Researcher: The target is a SpoVG family protein from unclassified Candidatus Peregrinibacteria: MTDFQISDVRIIPVHPNGGLVAFASCIINRKLYLSSIAIHKKLDGSGLRLTYPTKKGSGKDFTIFHPLEPSLSKTMEEAVFAEYQRLYD

The starting design is an antibody Fv: VH: QVQLQESGPGLVKPSETLSLTCTVSGGSISSRIDRWGWIRQPPGKGLEWIGSIDSSGTTYYNPSLKSRVTISVDTSKNQFSLKMNSMTAADTAVYYCARAFRGDLYALLGKVTWFFDYWGQGTLVTVSS VL: QSALTQPPSVSGAPGQRVAISCTGSSADTGGGIIVHWYQQLPRTAPKLLIYGNKMRLSGVPDRFSGSQSGTSASLVITGLQPEDEADYFCQSYESSSGISVFGTGTKVTVL

Predicted complex (target, then binder):
Amino acid sequence: MTDFQISDVRIIPVHPNGGLVAFASCIINRKLYLSSIAIHKKLDGSGLRLTYPTKKGSGKDFTIFHPLEPSLSKTMEEAVFAEYQRLYD
Amino acid sequence: QVQLQESGPGLVKPSETLSLTCTVSGGSISSRIDRWGWIRQPPGKGLEWIGSIDSSGTTYYNPSLKSRVTISVDTSKNQFSLKMNSMTAADTAVYYCARAFRGDLYALLGKVTWFFDYWGQGTLVTVSS
Amino acid sequence: QSALTQPPSVSGAPGQRVAISCTGSSADTGGGIIVHWYQQLPRTAPKLLIYGNKMRLSGVPDRFSGSQSGTSASLVITGLQPEDEADYFCQSYESSSGISVFGTGTKVTVL
Repeated sequence: MTDFQISDVRIIPVHPNGGLVAFASCIINRKLYLSSIAIHKKLDGSGLRLTYPTKKGSGKDFTIFHPLEPSLSKTMEEAVFAEYQRLYD
Repeated sequence: QVQLQESGPGLVKPSETLSLTCTVSGGSISSRIDRWGWIRQPPGKGLEWIGSIDSSGTTYYNPSLKSRVTISVDTSKNQFSLKMNSMTAADTAVYYCARAFRGDLYALLGKVTWFFDYWGQGTLVTVSS
Repeated sequence: QSALTQPPSVSGAPGQRVAISCTGSSADTGGGIIVHWYQQLPRTAPKLLIYGNKMRLSGVPDRFSGSQSGTSASLVITGLQPEDEADYFCQSYESSSGISVFGTGTKVTVL
């Protein structure tokens, strides 16, 4: 629950392309730097979602990293979306 | 929004030291992933990067200026500073401070680049007797 | 990268296409050049337009585009508008030394 701290969130907003509106980076537990996290507007206009960077492989894309637990995914979303909203209302 | 504001004297005598400070608001100078830079522009001319500093105090300097330049941070005041020794008329320029943003392009994993996404308004420094 | 060369000026009529080159040396661009582009309106600070050769920032019109080939990058403005009259600079970063370099600058004139 409180095992992960998300800090140093940085946002670079990009010219919209489909649902993509920005890229994010952050630090987990003051030790692990993650970057190239994509911020998308949801199709129904209800908010934002994250996707994680991928690498092409035979027949399918592989994520380079992604959260395994829904609780970590939500913690990352909360931190990234709070910073996005703070900067861009 | 991150905002940067340069402050310091607008006039410096030849051979003296320029001292400028950049105050950062809306963001933290102690961020472990940002760098903070100084760039200058002589009137009617192009941009010249002077140097950058990260939160650990590690500095990066333009080789042509390195012997005269010191950049430092003051995390308690959320500021970073430029000192440039032995000023001459050729150093007359608008001096900008800027945030360097780390570009980890997803298509270029393993490559890091830096670009300047927030700039101060600039301050003119004139070197004159 | 020790130097980034741009043409001193380019011009076009409203609605036309202009291109600005930014050329580095082959020793500085192992794996292709990566540049960022800035617009500087008169008496203002530079403003970031494009990073990583081709990624437009929010608010930048899609008539601005970037590309690269080898040691050269290009900023293209299609449908040229009077408000595009400005100075344009490319900038690169050399990871081995931590050095940032600005290009020589290009004045765009709208006829």

How does it sit?

Modeller: Every structure and binding outcome here is computed, not measured. Binder residues carry HC or LC, for heavy or light chain, numbered sequentially along each. Unprefixed residues are the target's.

The HC loops cover the target's strands. HC Asp34 forms a salt bridge with Arg10, HC Phe101 lies against Arg10, Ile11 and Ile12, and HC Asp104 hydrogen-bonds to Tyr33. LC CDR2 follows Ile12 through His15, making backbone hydrogen bonds.

Researcher: Does HC R35L, in CDR1, push affinity up or down?

Modeller: Far down, by prediction. HC Arg35 has no stable target contact, yet with leucine the complex cannot be placed reliably. The contacts don't explain this, though the arginine may support the binder's own loops.

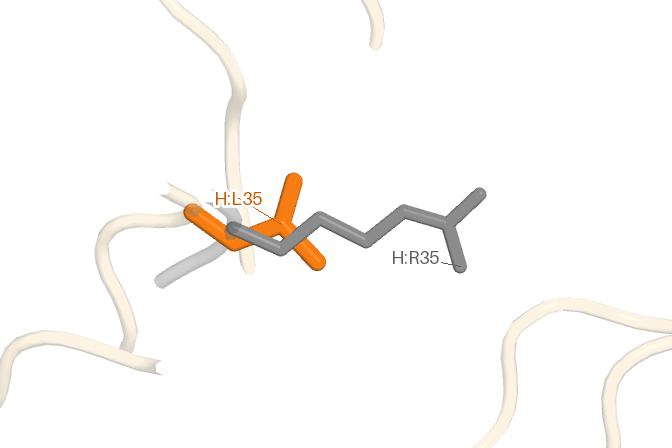
HC R35L, with no target residue near enough to draw; close-ups show old side chains in gray, new ones in orange and target residues in blue. Throughout, dashed lines are the polar contacts of just the one model drawn; the discussion ignores those that don't recur across predictions.

Researcher: Does HC G26N, also in CDR1, enhance binding?

Modeller: No, predicted binding is essentially unaltered. The glycine backbone hydrogen-bonds to Arg86, whereas asparagine only grazes it, so that bond seems dispensable.

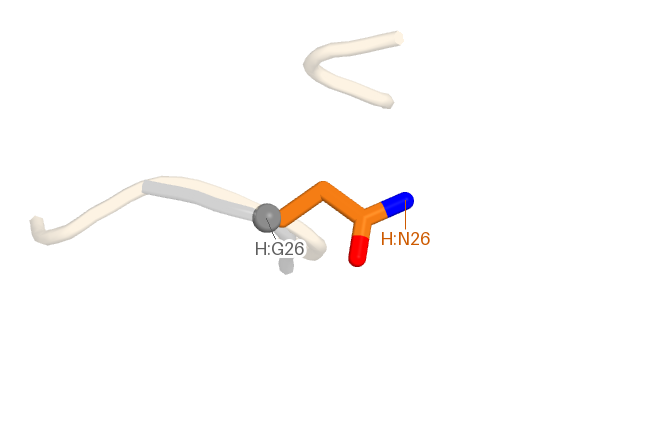
HC G26N, with no target residue near enough to draw.

Researcher: Will HC G26N, I33L, D34K and L105M together let the binder engage more strongly?

Modeller: No, far less strongly in the model, with no dependable placement. In the template, our best design so far, HC Ile33 rests against Arg10, Ile27 and Tyr33, while HC Leu105 in CDR3 has no lasting contact. Putting lysine where HC Asp34 pairs with Arg10 is suspect, but this mutant cannot assign blame.

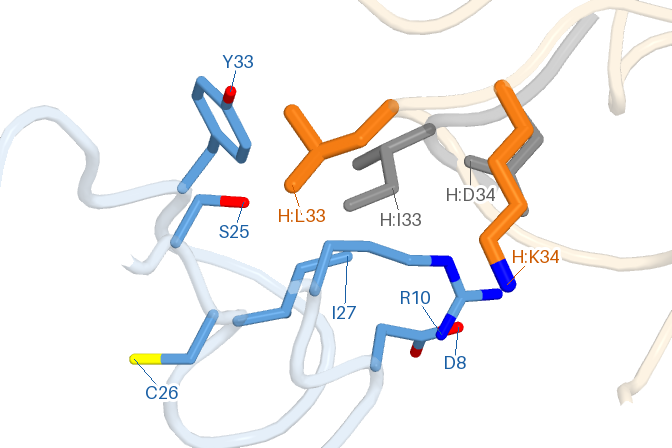
HC I33L and D34K laid onto the template's pose, with target residues including Arg10, Ile27 and Tyr33.

Researcher: Rate HC D54T, in CDR2.

Modeller: Beneficial, the prediction says, so it enters the template. Neither aspartate nor threonine holds a steady target contact, leaving the gain unexplained.

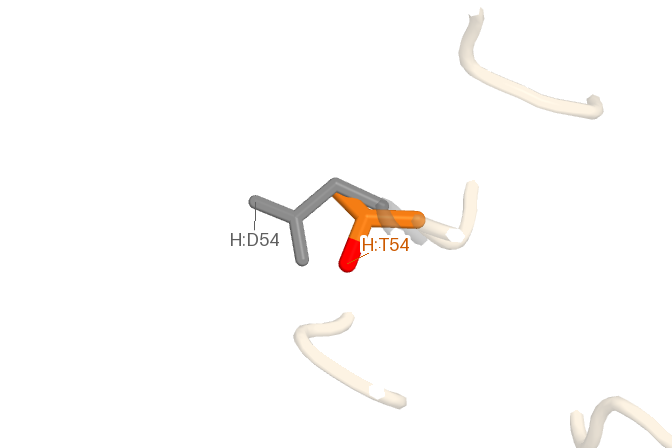
HC D54T, with no target residue near enough to draw.

Researcher: What's the verdict on HC S28L, in CDR1?

Modeller: Indifferent: no real change in predicted binding. Serine and leucine both merely brush Arg10, so the larger side chain apparently finds nothing to grip.

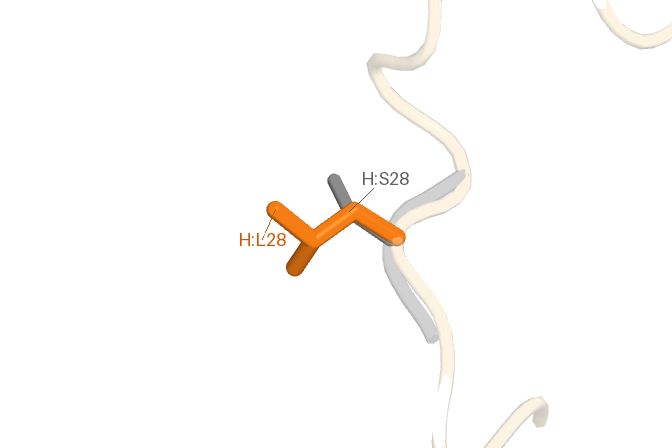
HC S28L, with no target residue near enough to draw.

Researcher: Would HC D117F, in CDR3, move affinity up or down?

Modeller: Up, as modelled, and the template takes it. Aspartate only skims Ile12, while phenylalanine settles against Pro13. An aromatic face suits proline's nonpolar ring, which plausibly explains the gain.

Elsewhere, LC Met55 picks up Val14, and HC Arg99 no longer sits near the like-charged Arg10. HC Phe101 loses Ile11, and HC Asp34 stops packing against Arg10 but keeps the salt bridge.

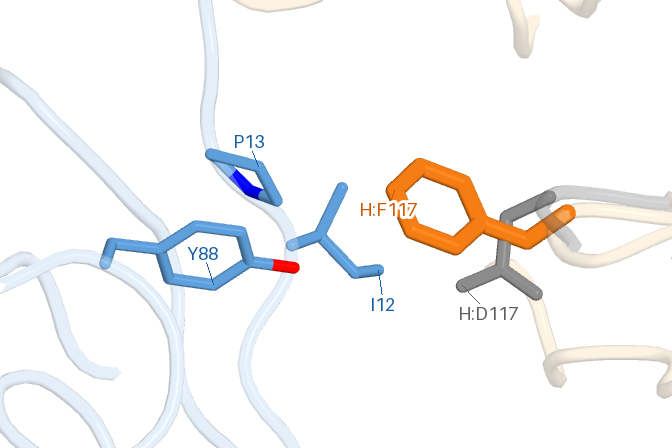
HC D117F with target Ile12, Pro13 and Tyr88.

Researcher: Does LC M55F, in CDR2, improve binding?

Modeller: No, it reduces predicted binding. Methionine nestles against Val14 and Phe23, but phenylalanine holds neither, and HC Leu108 loses its contact with Ile64. A flexible chain probably fits here better than a rigid ring.

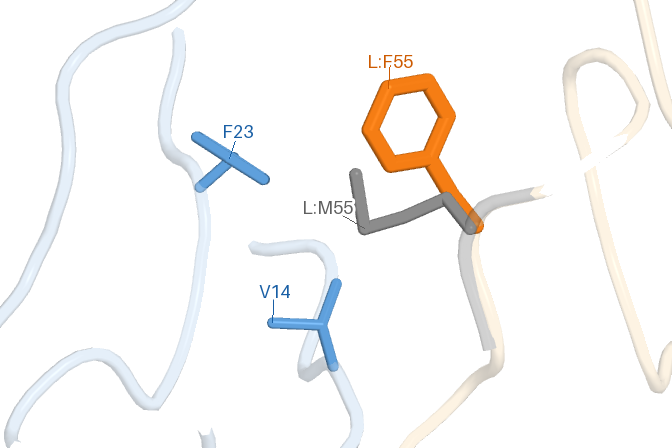
LC M55F with target Val14 and Phe23.

Researcher: Will HC S55A, in CDR2, give a stronger hold?

Modeller: No, the computed hold is about the same. Neither residue engages the target consistently, so the hydroxyl appears unnecessary.

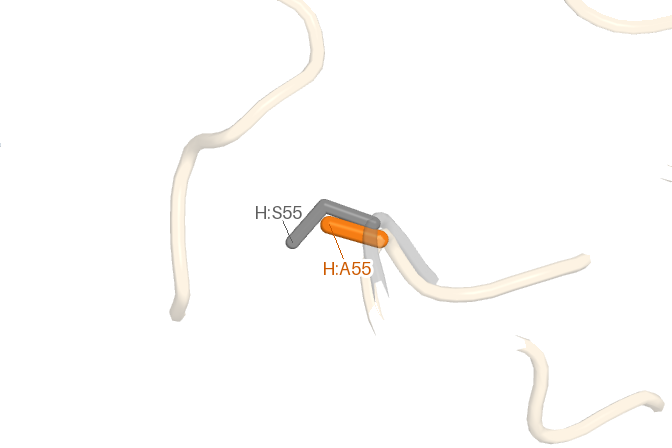
HC S55A, with no target residue near enough to draw.

Researcher: How do you rate HC D34K alone?

Modeller: Very harmful to predicted binding. The salt bridge to Arg10 gives way to a complex with no trustworthy pose, presumably because attraction becomes repulsion. This edit could have been enough to sink the earlier combined mutant.

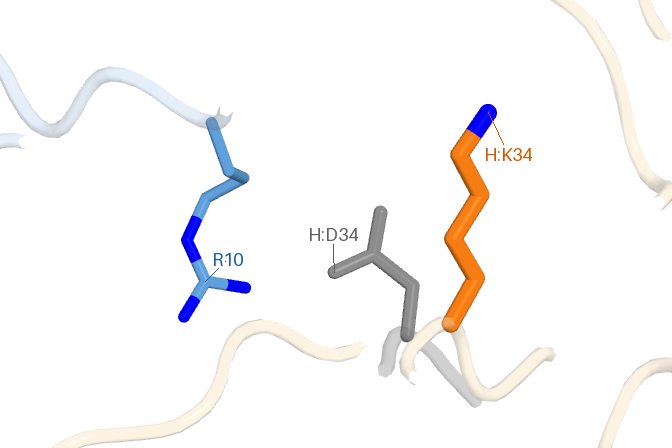
HC D34K laid onto the template's pose, with target Arg10.

Researcher: And the verdict on HC F101Y, in CDR3?

Modeller: Unfavorable: weaker predicted binding. Both rings lie against Arg10 and Ile12. HC Asp104 gains a backbone hydrogen bond to Ser36, but LC Met55 loses Val14. The contacts give no clear cause, although a polar hydroxyl may be unwelcome here.

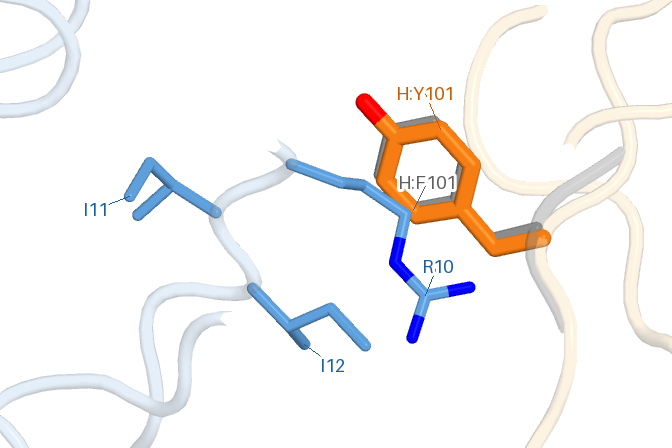
HC F101Y with target Arg10, Ile11 and Ile12.

Researcher: Which way does LC L57I, in CDR2, push affinity?

Modeller: Neither direction, the model suggests. The two isomers are the same size, and both lightly touch the stretch from Ile12 to His15.

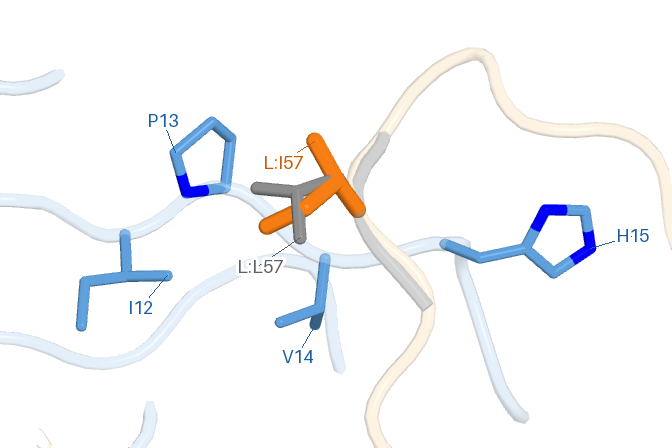
LC L57I with target Ile12, Pro13, Val14 and His15.

Researcher: Does HC D104F, in CDR3, enhance binding?

Modeller: No, predicted binding falls sharply. Aspartate fits snugly against Tyr33 and Ser35 and hydrogen-bonds to both. Phenylalanine cannot make those side-chain bonds and only grazes these residues and Ser36.

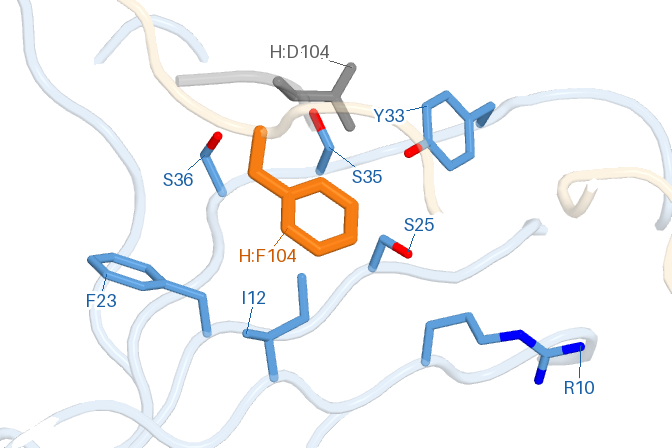
HC D104F with target residues including Tyr33, Ser35 and Ser36.

Researcher: Will HC D104I let it bind more strongly?

Modeller: No, much less strongly, by prediction. Isoleucine still leans on Tyr33, but both hydrogen bonds go, as does HC Leu108's contact with Ile64. Nonpolar contact seems a poor substitute beside these hydroxyls.

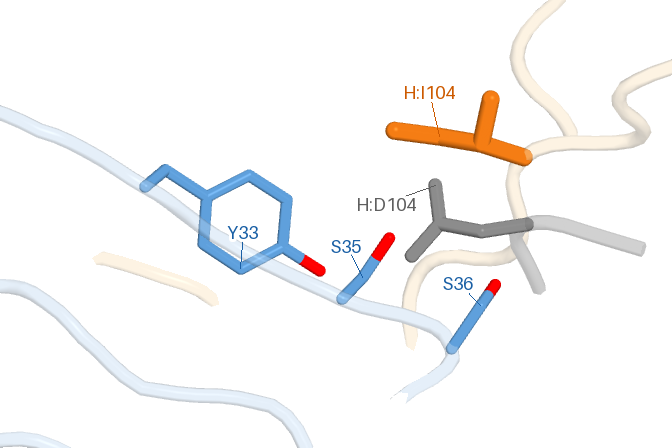
HC D104I with target Tyr33, Ser35 and Ser36.

Researcher: Rate LC L57F.

Modeller: Most likely very harmful to modelled binding. Leucine's light touch becomes firmer contact with Pro13, while Val14 loses LC Met55 and gains LC Tyr51. Since isoleucine is tolerated, the ring's bulk may be disturbing how the loop sits.

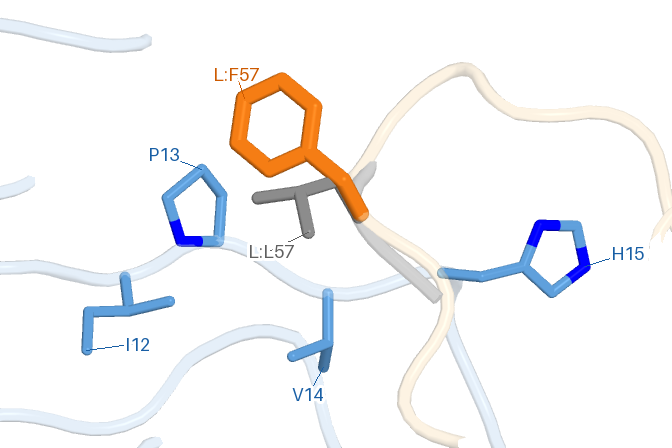
LC L57F with target Ile12, Pro13, Val14 and His15.

Researcher: What's the verdict on HC D104N?

Modeller: Unfavorable: far weaker predicted binding. Asparagine rests against Ser36 without the bonds to Tyr33 and Ser35, and a new contact between HC Ile33 and Asp8 doesn't compensate. The amide nearly matches aspartate in shape, so all three replacements point to the carboxylate itself, a strong acceptor for hydroxyl hydrogen bonds.

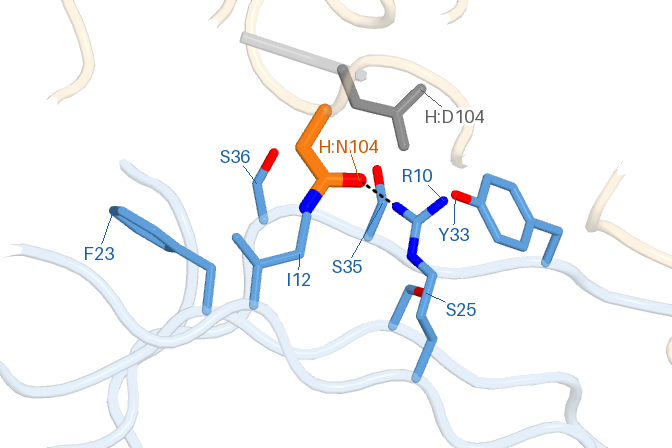
HC D104N with target residues including Tyr33, Ser35 and Ser36.

Researcher: Does HC R102M, in CDR3, send affinity up or down?

Modeller: Down, in the prediction. Methionine keeps arginine's backbone hydrogen bond to Arg10 and its contact with Tyr33. However, HC Asp104 no longer sits tightly against Tyr33 and Ser35, and LC Met55 loses Val14. Arginine may help position its neighbors.

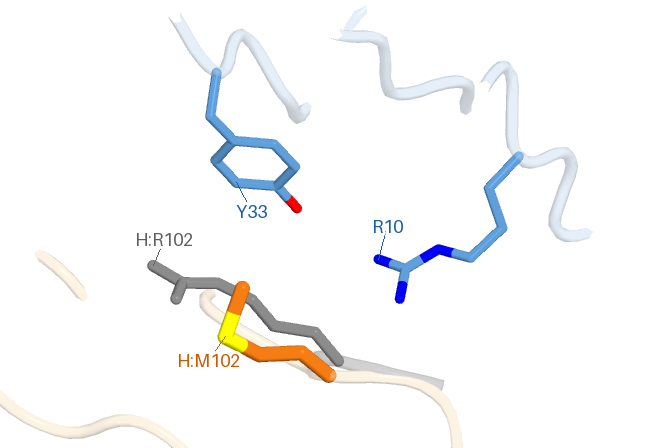
HC R102M with target Arg10 and Tyr33.

Researcher: Does HC F101N improve binding?

Modeller: No, it greatly reduces predicted binding. Asparagine retains Ile12 but loses Arg10, and HC CDR1's contacts rearrange. HC Ser31 gains hydrogen bonds to Asp8 and Arg10, and HC Ile33 meets Asp8, while HC Gly26 releases Arg86 and HC Arg32 releases Asp8 and Ile27. With tyrosine also worse, this position seems to need a wholly nonpolar ring.

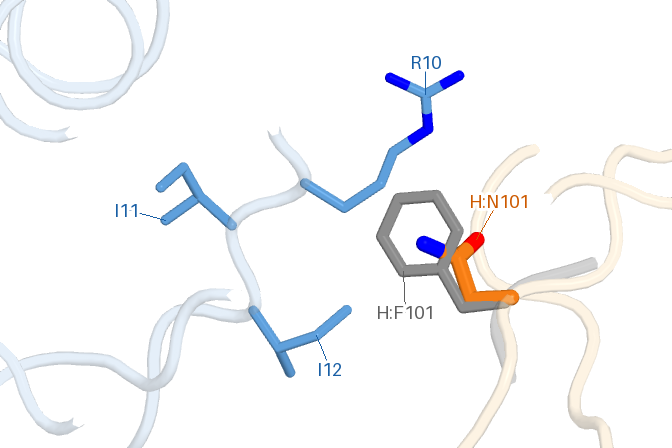
HC F101N with target Arg10, Ile11 and Ile12.

Researcher: Will HC S55A, G103D and W114R, with LC L57I, let the binder engage more strongly?

Modeller: Yes, more strongly as computed, and all four enter the template. In CDR3, HC Asp103 brushes Ile12 where glycine had no steady contact. HC positions 55 and 114 have none before or after, and LC Ile57 keeps leucine's light touch. HC Asp34 regains its packing against Arg10, Val14 trades LC Met55 for LC Tyr51, and HC Arg32 loses its backbone bond to Asp8.

HC S55A and LC L57I are neutral alone, which hints at the CDR3 pair, but no mutant isolates either and the contacts offer no clear explanation.

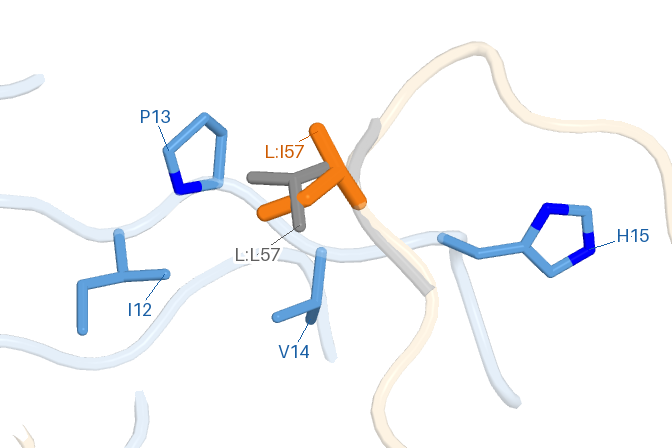
LC L57I with target Ile12, Pro13, Val14 and His15.

Researcher: Where does that leave the design?

Modeller: That mutant is the best overall, with a confidently modelled interface and far better predicted binding than the start. It carries HC D54T, S55A, G103D, W114R and D117F, plus LC L57I.

Its sequence is: VH: QVQLQESGPGLVKPSETLSLTCTVSGGSISSRIDRWGWIRQPPGKGLEWIGSITASGTTYYNPSLKSRVTISVDTSKNQFSLKMNSMTAADTAVYYCARAFRDDLYALLGKVTRFFFYWGQGTLVTVSS VL: QSALTQPPSVSGAPGQRVAISCTGSSADTGGGIIVHWYQQLPRTAPKLLIYGNKMRISGVPDRFSGSQSGTSASLVITGLQPEDEADYFCQSYESSSGISVFGTGTKVTVL

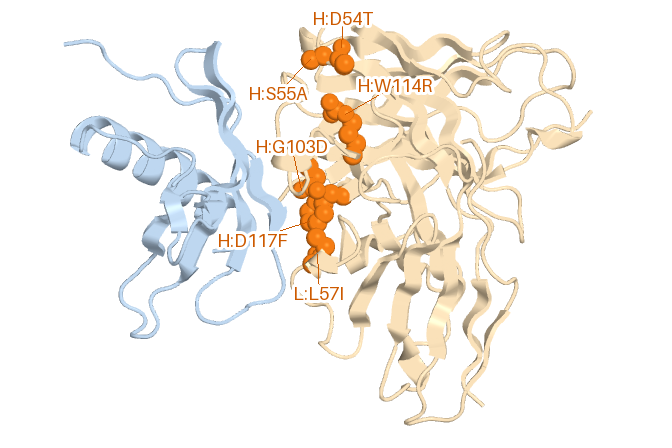
The whole final complex, with the target pale blue, the binder pale orange and side chains that differ from the start as orange spheres.

Researcher: What does this target want from a binder?

Modeller: The predictions favor aspartate at HC 34 to pair with Arg10, and aspartate at HC 104 to hydrogen-bond with Tyr33 and Ser35. They favor phenylalanine at HC 101 over Arg10 and Ile12, phenylalanine at HC 117 against Pro13, and flexible methionine at LC 55 beside Phe23. Arginine is preferred at HC 35 and 102, and threonine over aspartate at HC 54, though direct contacts don't say why.

They argue against a positive charge at HC 34, losing the carboxylate at HC 104, polar groups at HC 101, and bulky rings at LC 55 or 57, in the loop that runs alongside Pro13 to His15.